The binder covers a largely helical face of an ArnR1-like winged helix-turn-helix protein from TACK group archaea, where nonpolar side chains lie among polar ones. It is a 78-residue minibinder with three helices.

Target sequence: MREGLPLSEKILQTLHNLCATAPNLARKSEELAQVLQLDIKEVERILDNYSQEGYVKSFVNNEGKKHYYLTGSGIIKVCALFT

Starting binder: SKVEKLKIGAEMVKLRIVRTKQAKERAEKKPPPSLGEKELVEQYQTKIEELKIQSQIHDELIEIIANDPKKAKELLNN

Here is the predicted structure of the unmutated complex.
């Protein structure tokens, strides 16, 4: 039986899968919500918590759209999940 | 160790680059592609470019851990 990841860790893995590892590759919260099939506010709450912990960074673009990408610490955390 | 897991992750990204290049080449070798196949080739190329940036970031993190113990400790404790 395959064990699944907790949702919070699946979201980090999704950022890594989408190559969201630099500011120019950051992904919109709307896209992340669509890929994960989750409510956008839930995705943002989880990612903002990770941002406070230093695993994610966020910014708002010219259009007011929030974007997220993994920090170096976030990449290390995701790599720990691969085992 | 966390360093070893990061190195495994770096090798996985490099493998994804190889596999994505192979998938792109297979799509390019078909008879003139439909519009959907042309979009697929472009998606593969975009992914290859993104993966190369990600691979470089993995390699840089590994170098930081090897050569800058103070910064490595900050990354692992955050």
């Amino acid at each position: 039986m395959r064990e699944g990841l907790p949702l919070s860790e699946k979201i980090l893995q999704t950022l890594h899968n989408l190559c969201a590892t630099a500011p120019n590759l950051a992904r919109k919260s709307e896209e992340l919500a669509q890929v994960l099939q989750l409510d956008i506010k839930e995705v943002e709450r989880i990612l903002d918590n990770y941002s406070q912990e230093g695993y994610v960074k966020s910014f708002v673009n010219n259009e007011g759209k929030k974007h997220y990408y993994l920090t170096g610490s976030g990449i290390i955390k995701v790599c720990a999940l691969f085992t | 160790s966390k360093v070893e897991k990061l190195k495994i992750g770096a090798e996985m990204v490099k493998l994804r680059i190889v596999r994505t290049k192979q998938a792109k080449e297979r799509a390019e070798k078909k008879p003139p592609p439909s519009l959907g196949e042309k979009e697929l080739v472009e998606q593969y190329q975009t992914k290859i470019e993104e993966l190369k940036i990600q691979s470089q970031i993995h390699d840089e993190l590994i170098e930081i851990i090897a050569n800058d113990p103070k910064k490595a400790k900050e990354l692992l404790n955050n």

Structures and binding changes alike come from a model's predictions for each variant, not from measurement.

We begin with E50R, I53E and L76F. Binder Glu50 forms a salt bridge with target Arg27, Ile53 rests on target Leu25, and Leu76 grazes target Ile76. After these edits, the binder is predicted to hold on more loosely than the starting design. Glu53 hydrogen-bonds to target Asn24 and Phe76 settles against target Ile76, but Arg50 puts a positive charge beside target Arg27, a plausible source of the loss.

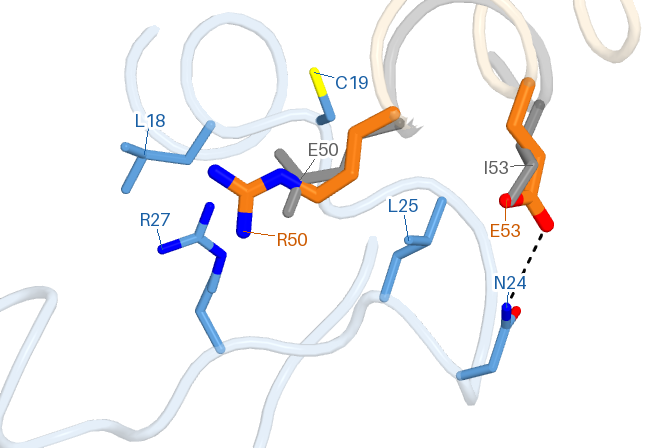
E50R and I53E near target Asn24, Leu25 and Arg27, with old side chains gray, new ones orange and target residues blue. These views use one predicted model apiece and draw its polar contacts as dashes; the text goes by what most predictions agree on, which may be fewer bonds.

E50D shortens that same acid, alongside L61Y, where the leucine lies against target Gly72 and Ile75. The modelled hold is neither tighter nor looser. Asp50 keeps the salt bridge and Tyr61 the packing, which probably explains the tie.

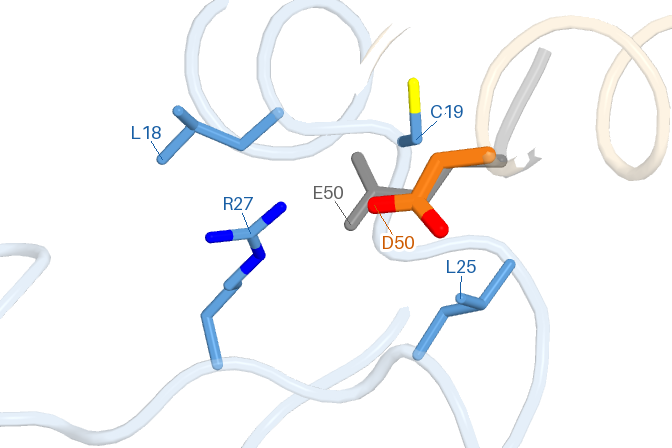
E50D beside target Cys19, Leu25 and Arg27.

Next, L61F joins K47M and L75V. Binder Lys47 hydrogen-bonds to the backbone of target Asn17, while Leu75 touches target Ile76 and bonds through its backbone to Ser73. Predicted binding is on par with the start. Met47 loses contact, Phe61 keeps the leucine's partners, and Val75 makes a backbone hydrogen bond with target Gly72, so gains and losses may cancel.

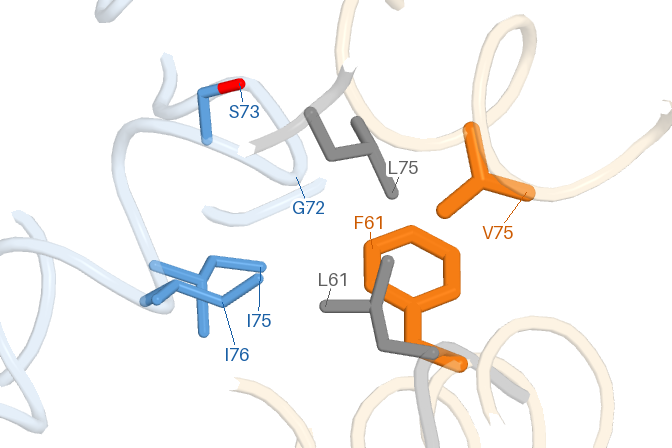
L61F and L75V by target Gly72, Ser73, Ile75 and Ile76.

L61F returns with I57M, replacing a middle-helix isoleucine that sits on target Thr21. This variant's computed affinity is much lower. Phe61 packs as before, but Met57 scarcely reaches the threonine, suggesting that a compact, branched side chain fits better.

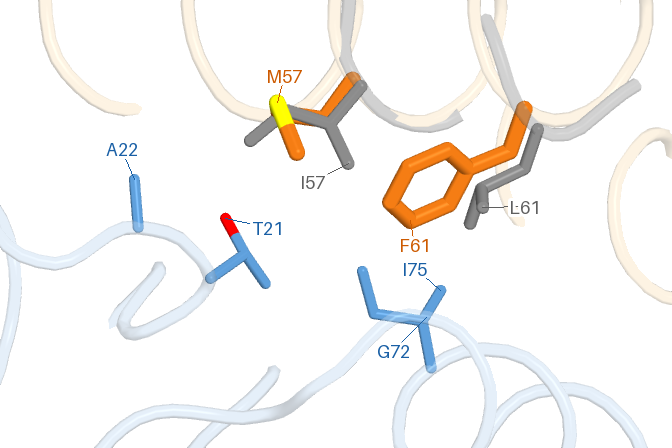
L61F and I57M near target Thr21, Gly72 and Ile75.

V13A trims a valine that brushes target His16, and I53F enlarges the residue on target Leu25. With both, the binder is expected to hold more loosely. Ala13 loses touch while Phe53 adds target Ala22 to its partners; the contacts offer no clear explanation.

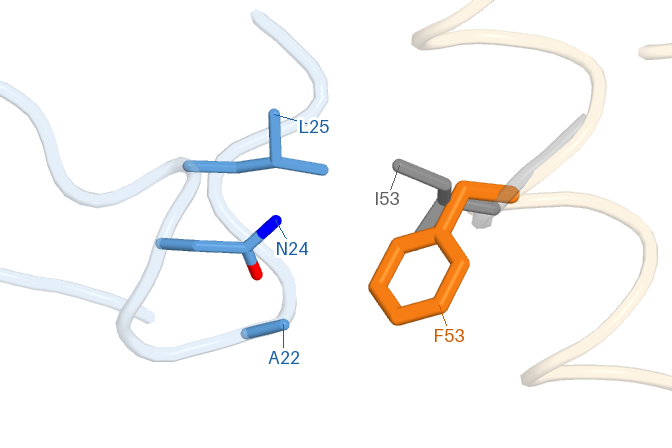
I53F beside target Ala22, Asn24 and Leu25.

L6M and L76V alter leucines around target Ile76, the first packed against it, the second grazing it. The predicted hold is essentially unchanged. Met6 extends to target Cys79 and Val76 remains marginal, so the nonpolar cover appears preserved.

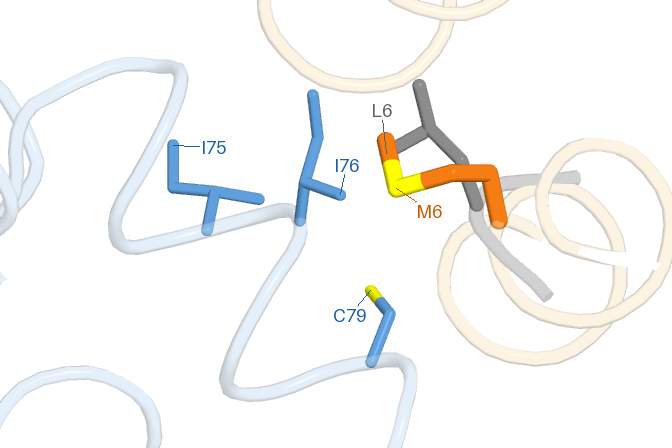
L6M near target Ile75, Ile76 and Cys79.

K5M replaces a first-helix lysine lying along target Cys79, Ala80 and Thr83, and E42A removes an acid with no lasting target contact. The model indicates tighter binding, making this the best design so far, and both edits are carried forward. Met5 keeps Cys79 and Ala80, Ala42 touches nothing, and the binder's terminal Asn78 gains hydrogen bonds to the target backbone at Glu53 and Gly54. The benefit may be indirect, and neither edit can claim it alone.

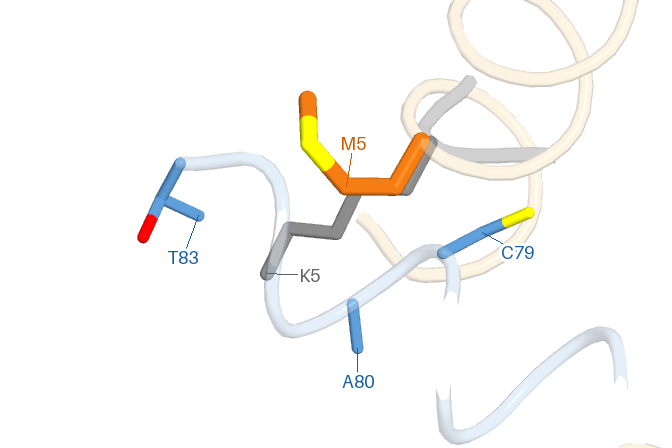
K5M against target Cys79, Ala80 and Thr83.

On this background come K47H, I65V and L75W. Binder Lys47 bonds to target Asn17, Ile65 skims target Ile76, and Leu75 contacts target Gly72 and Ser73. Predicted affinity falls far below the best design so far. All three positions lose most or all of their contact, and Asn78 gives up its new bonds; tryptophan may be too bulky to sit close to the target backbone.

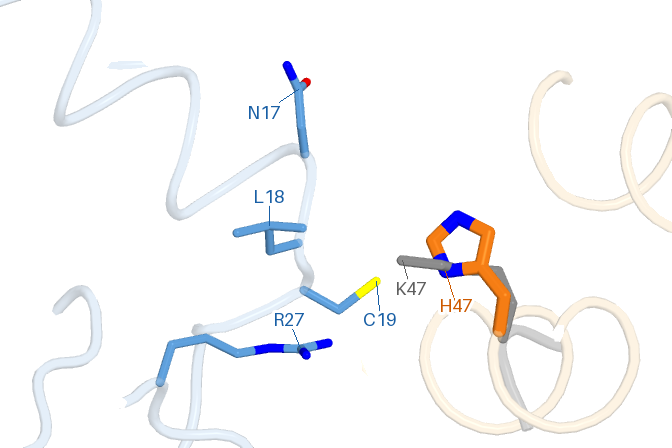
K47H near target Asn17, Cys19 and Arg27.

L6A cuts back the leucine on target Ile76, and R16H replaces an arginine bonded to the backbone of target Asn17. After these edits, the modelled grip is much looser. Ala6 makes only glancing contact and the binder's new histidine makes no stable one, so both may be too short.

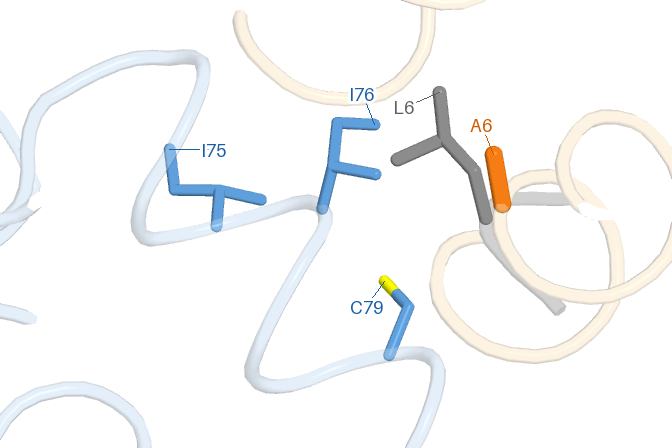
L6A by target Ile75, Ile76 and Cys79.

Now I53E, over target Leu25, is combined with Q54M and Q56E. Binder Gln54 hydrogen-bonds to target His16 and lies against it, Cys19 and Thr21; Gln56 has no regular partner. The predicted effect is a looser hold. Glu53 bonds to target Asn24, Met54 keeps the packing without the hydrogen bonds, and Glu56 stays unengaged. Binder Leu75 also slips from target Gly72 and Ser73, leaving the cause uncertain.

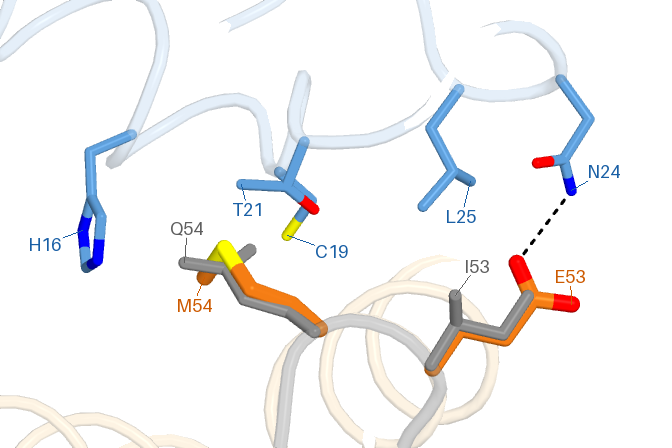
Q54M and I53E near target His16, Cys19, Thr21, Asn24 and Leu25.

I53W and H58W put tryptophans in the middle helix, replacing the isoleucine on target Leu25 and a histidine that bonds to target His16 and touches Ile75. Binding is predicted to be far weaker. The model cannot place this binder reliably, so its contacts are unknown, though crowding by the large rings is plausible.

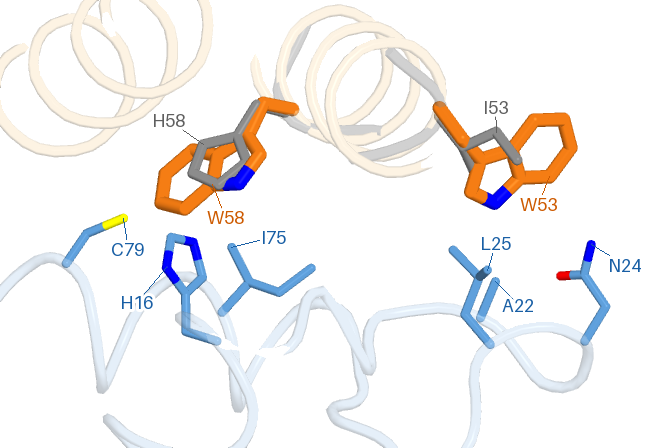
H58W and I53W, laid onto the earlier design's pose, near target His16, Leu25 and Ile75.

G9M adds a side chain where glycine skirts target Cys79 and Phe82, together with I57M over target Thr21 and L61Y over target Gly72 and Ile75. The computed affinity is lower. Met9 reaches target His16, Cys79 and Phe82, but binder Met12 loses Phe82. Tyr61 keeps its partners, while Met57 again meets Thr21 poorly and is a reasonable suspect.

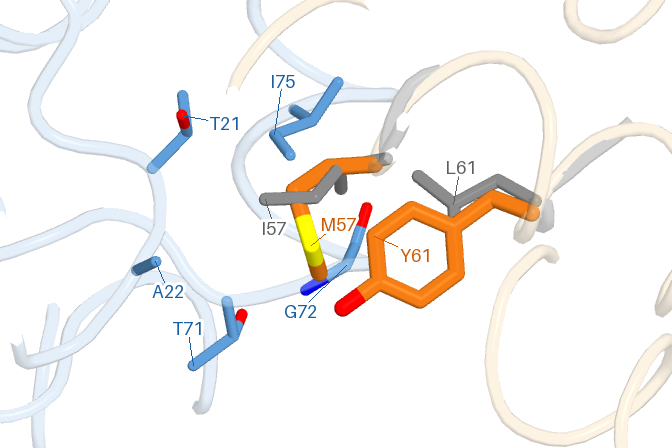
L61Y and I57M by target Thr21, Gly72 and Ile75.

M5K restores lysine where methionine touches target Cys79 and Ala80, while I53E and Q54M revisit the residues on target Leu25 and His16. After these edits, the binder is predicted to hold more tightly, and this becomes the best design so far. Lys5 hydrogen-bonds to the backbone of target Thr83, which binder Ile8 now touches too. Glu53 bonds to target Asn24, and Met54 covers target His16, Cys19 and Thr21. That pair fared worse alongside Met5 and Glu56, so its value apparently depends on context.

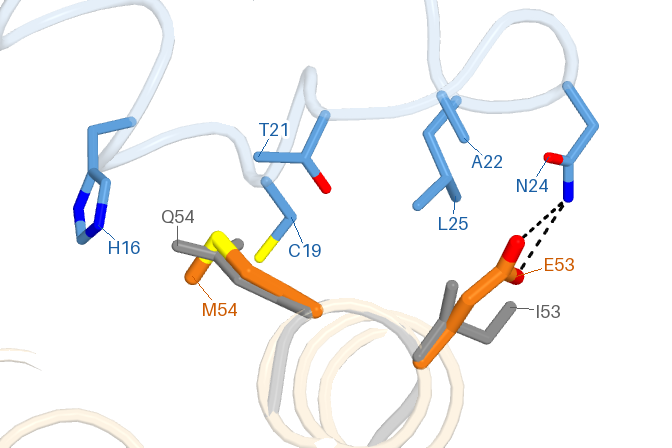
Q54M and I53E among target His16, Cys19, Thr21, Asn24 and Leu25.

From there, L6F enlarges the leucine on target Ile76, E53R reverses the charge bonded to target Asn24, and L61I reshapes the residue on target Gly72 and Ile75. The modelled hold is much looser. Phe6 spreads across target Ile75, Ile76 and Cys79, but Arg53 loses Asn24, Ile61 shifts from target Ile75 to Ile76, and Lys5 loses its hydrogen bond. Extra packing seemingly cannot replace those interactions.

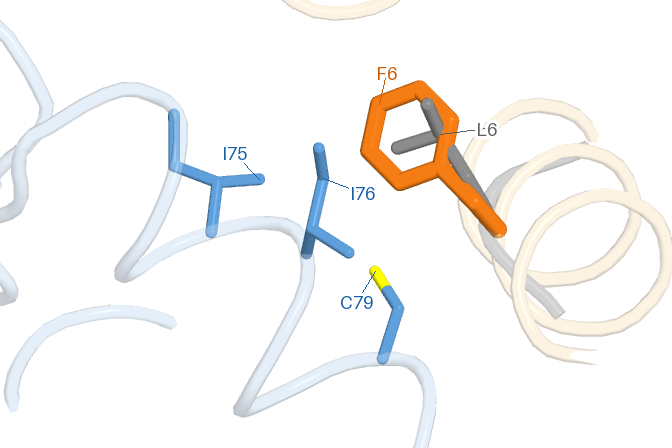
L6F against target Ile75, Ile76 and Cys79.

L51E and L75E accompany L61I, putting acids in place of leucines on target Cys19 and on target Gly72 and Ile76, respectively. Predicted binding is much weaker. Ile61 retains the leucine's partners, but Glu51 hardly meets the cysteine and Glu75 disengages, probably because burying charge against nonpolar surface is costly.

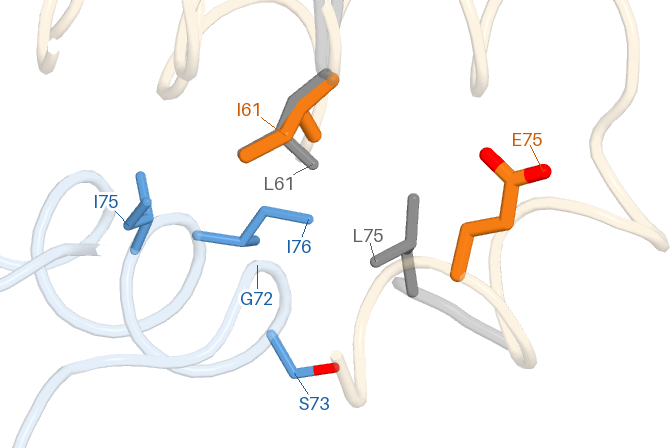
L61I and L75E near target Gly72, Ser73, Ile75 and Ile76.

L6M is paired with L75F, changing two leucines that share target Ile76. This variant's expected affinity is far lower. Met6 packs broadly, whereas Phe75 only brushes target Gly72 and loses Ser73 and Ile76. Since L6M was tolerated earlier, the ring is the likelier problem, echoing tryptophan there.

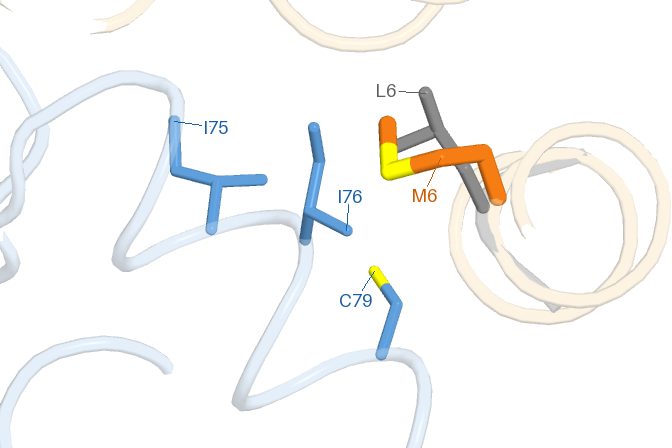
L6M beside target Ile75, Ile76 and Cys79.

R16H, at the arginine bonded to target Asn17, comes with M54S, which shrinks the methionine spanning target His16, Cys19 and Thr21. With these edits, the binder is predicted to hold much more loosely. The new histidine again finds no partner, and Ser54 touches only Cys19, suggesting that both positions need reach.

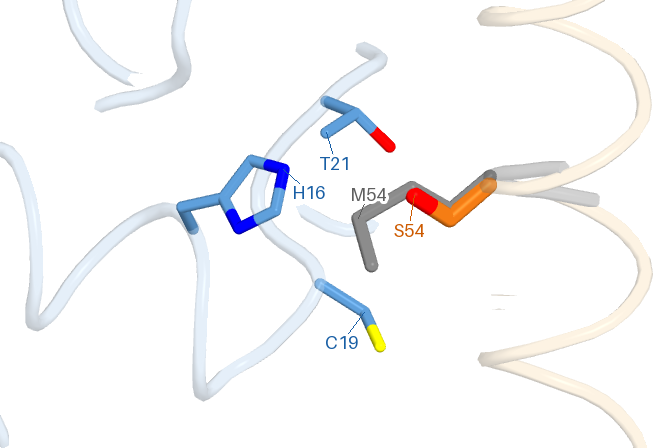
M54S by target His16, Cys19 and Thr21.

E50Q neutralizes the acid paired with target Arg27, and L61Y again changes the leucine on target Gly72 and Ile75. The computed hold is far looser. Tyr61 packs as usual, while Gln50 keeps a hydrogen bond to Arg27 without the salt bridge. Tyrosine was tolerated alongside Asp50, so the missing charge is the likelier cause, although the background differs and Lys5 also leaves target Thr83.

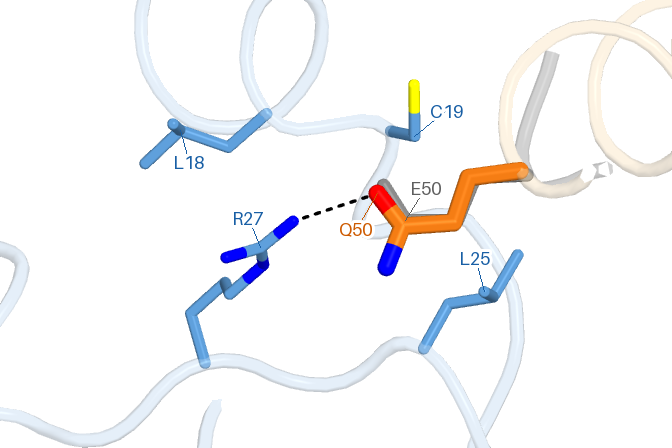
E50Q near target Cys19, Leu25 and Arg27.

The best design overall carries E42A, I53E and Q54M, with lysine back at position 5. It is predicted to bind far better than the start, with a confidently modelled interface.

Final binder: SKVEKLKIGAEMVKLRIVRTKQAKERAEKKPPPSLGEKELVAQYQTKIEELKEMSQIHDELIEIIANDPKKAKELLNN

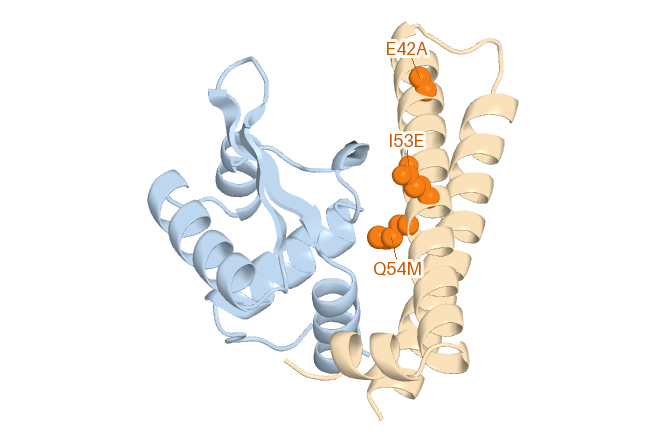
The final complex, with the target pale blue, the binder pale orange and side chains that differ from the start as orange spheres.

For this target, the predictions favor an acid at binder position 50, facing target Arg27, within a middle helix that is otherwise rich in nonpolar contacts: Leu51 on target Cys19, a long side chain such as Met54 across target His16, Cys19 and Thr21, and branched Ile57 on target Thr21. Binder His58 bonds to target His16, and Glu53, in the right context, to target Asn24. Around target Gly72, Ile75 and Ile76, they favor medium-sized aliphatic residues, with leucine at binder positions 6, 61 and 75, though 61 sometimes accepts a ring. Long binder Lys5 and Arg16 reach the target backbone at Thr83 and Asn17.

The predictions disfavor losing the negative charge at binder position 50, acids at 51 and 75, rings at 53 and 75, methionine at 57, and shortening 6, 16 or 54. Since every variant combines edits, each of these preferences remains an inference.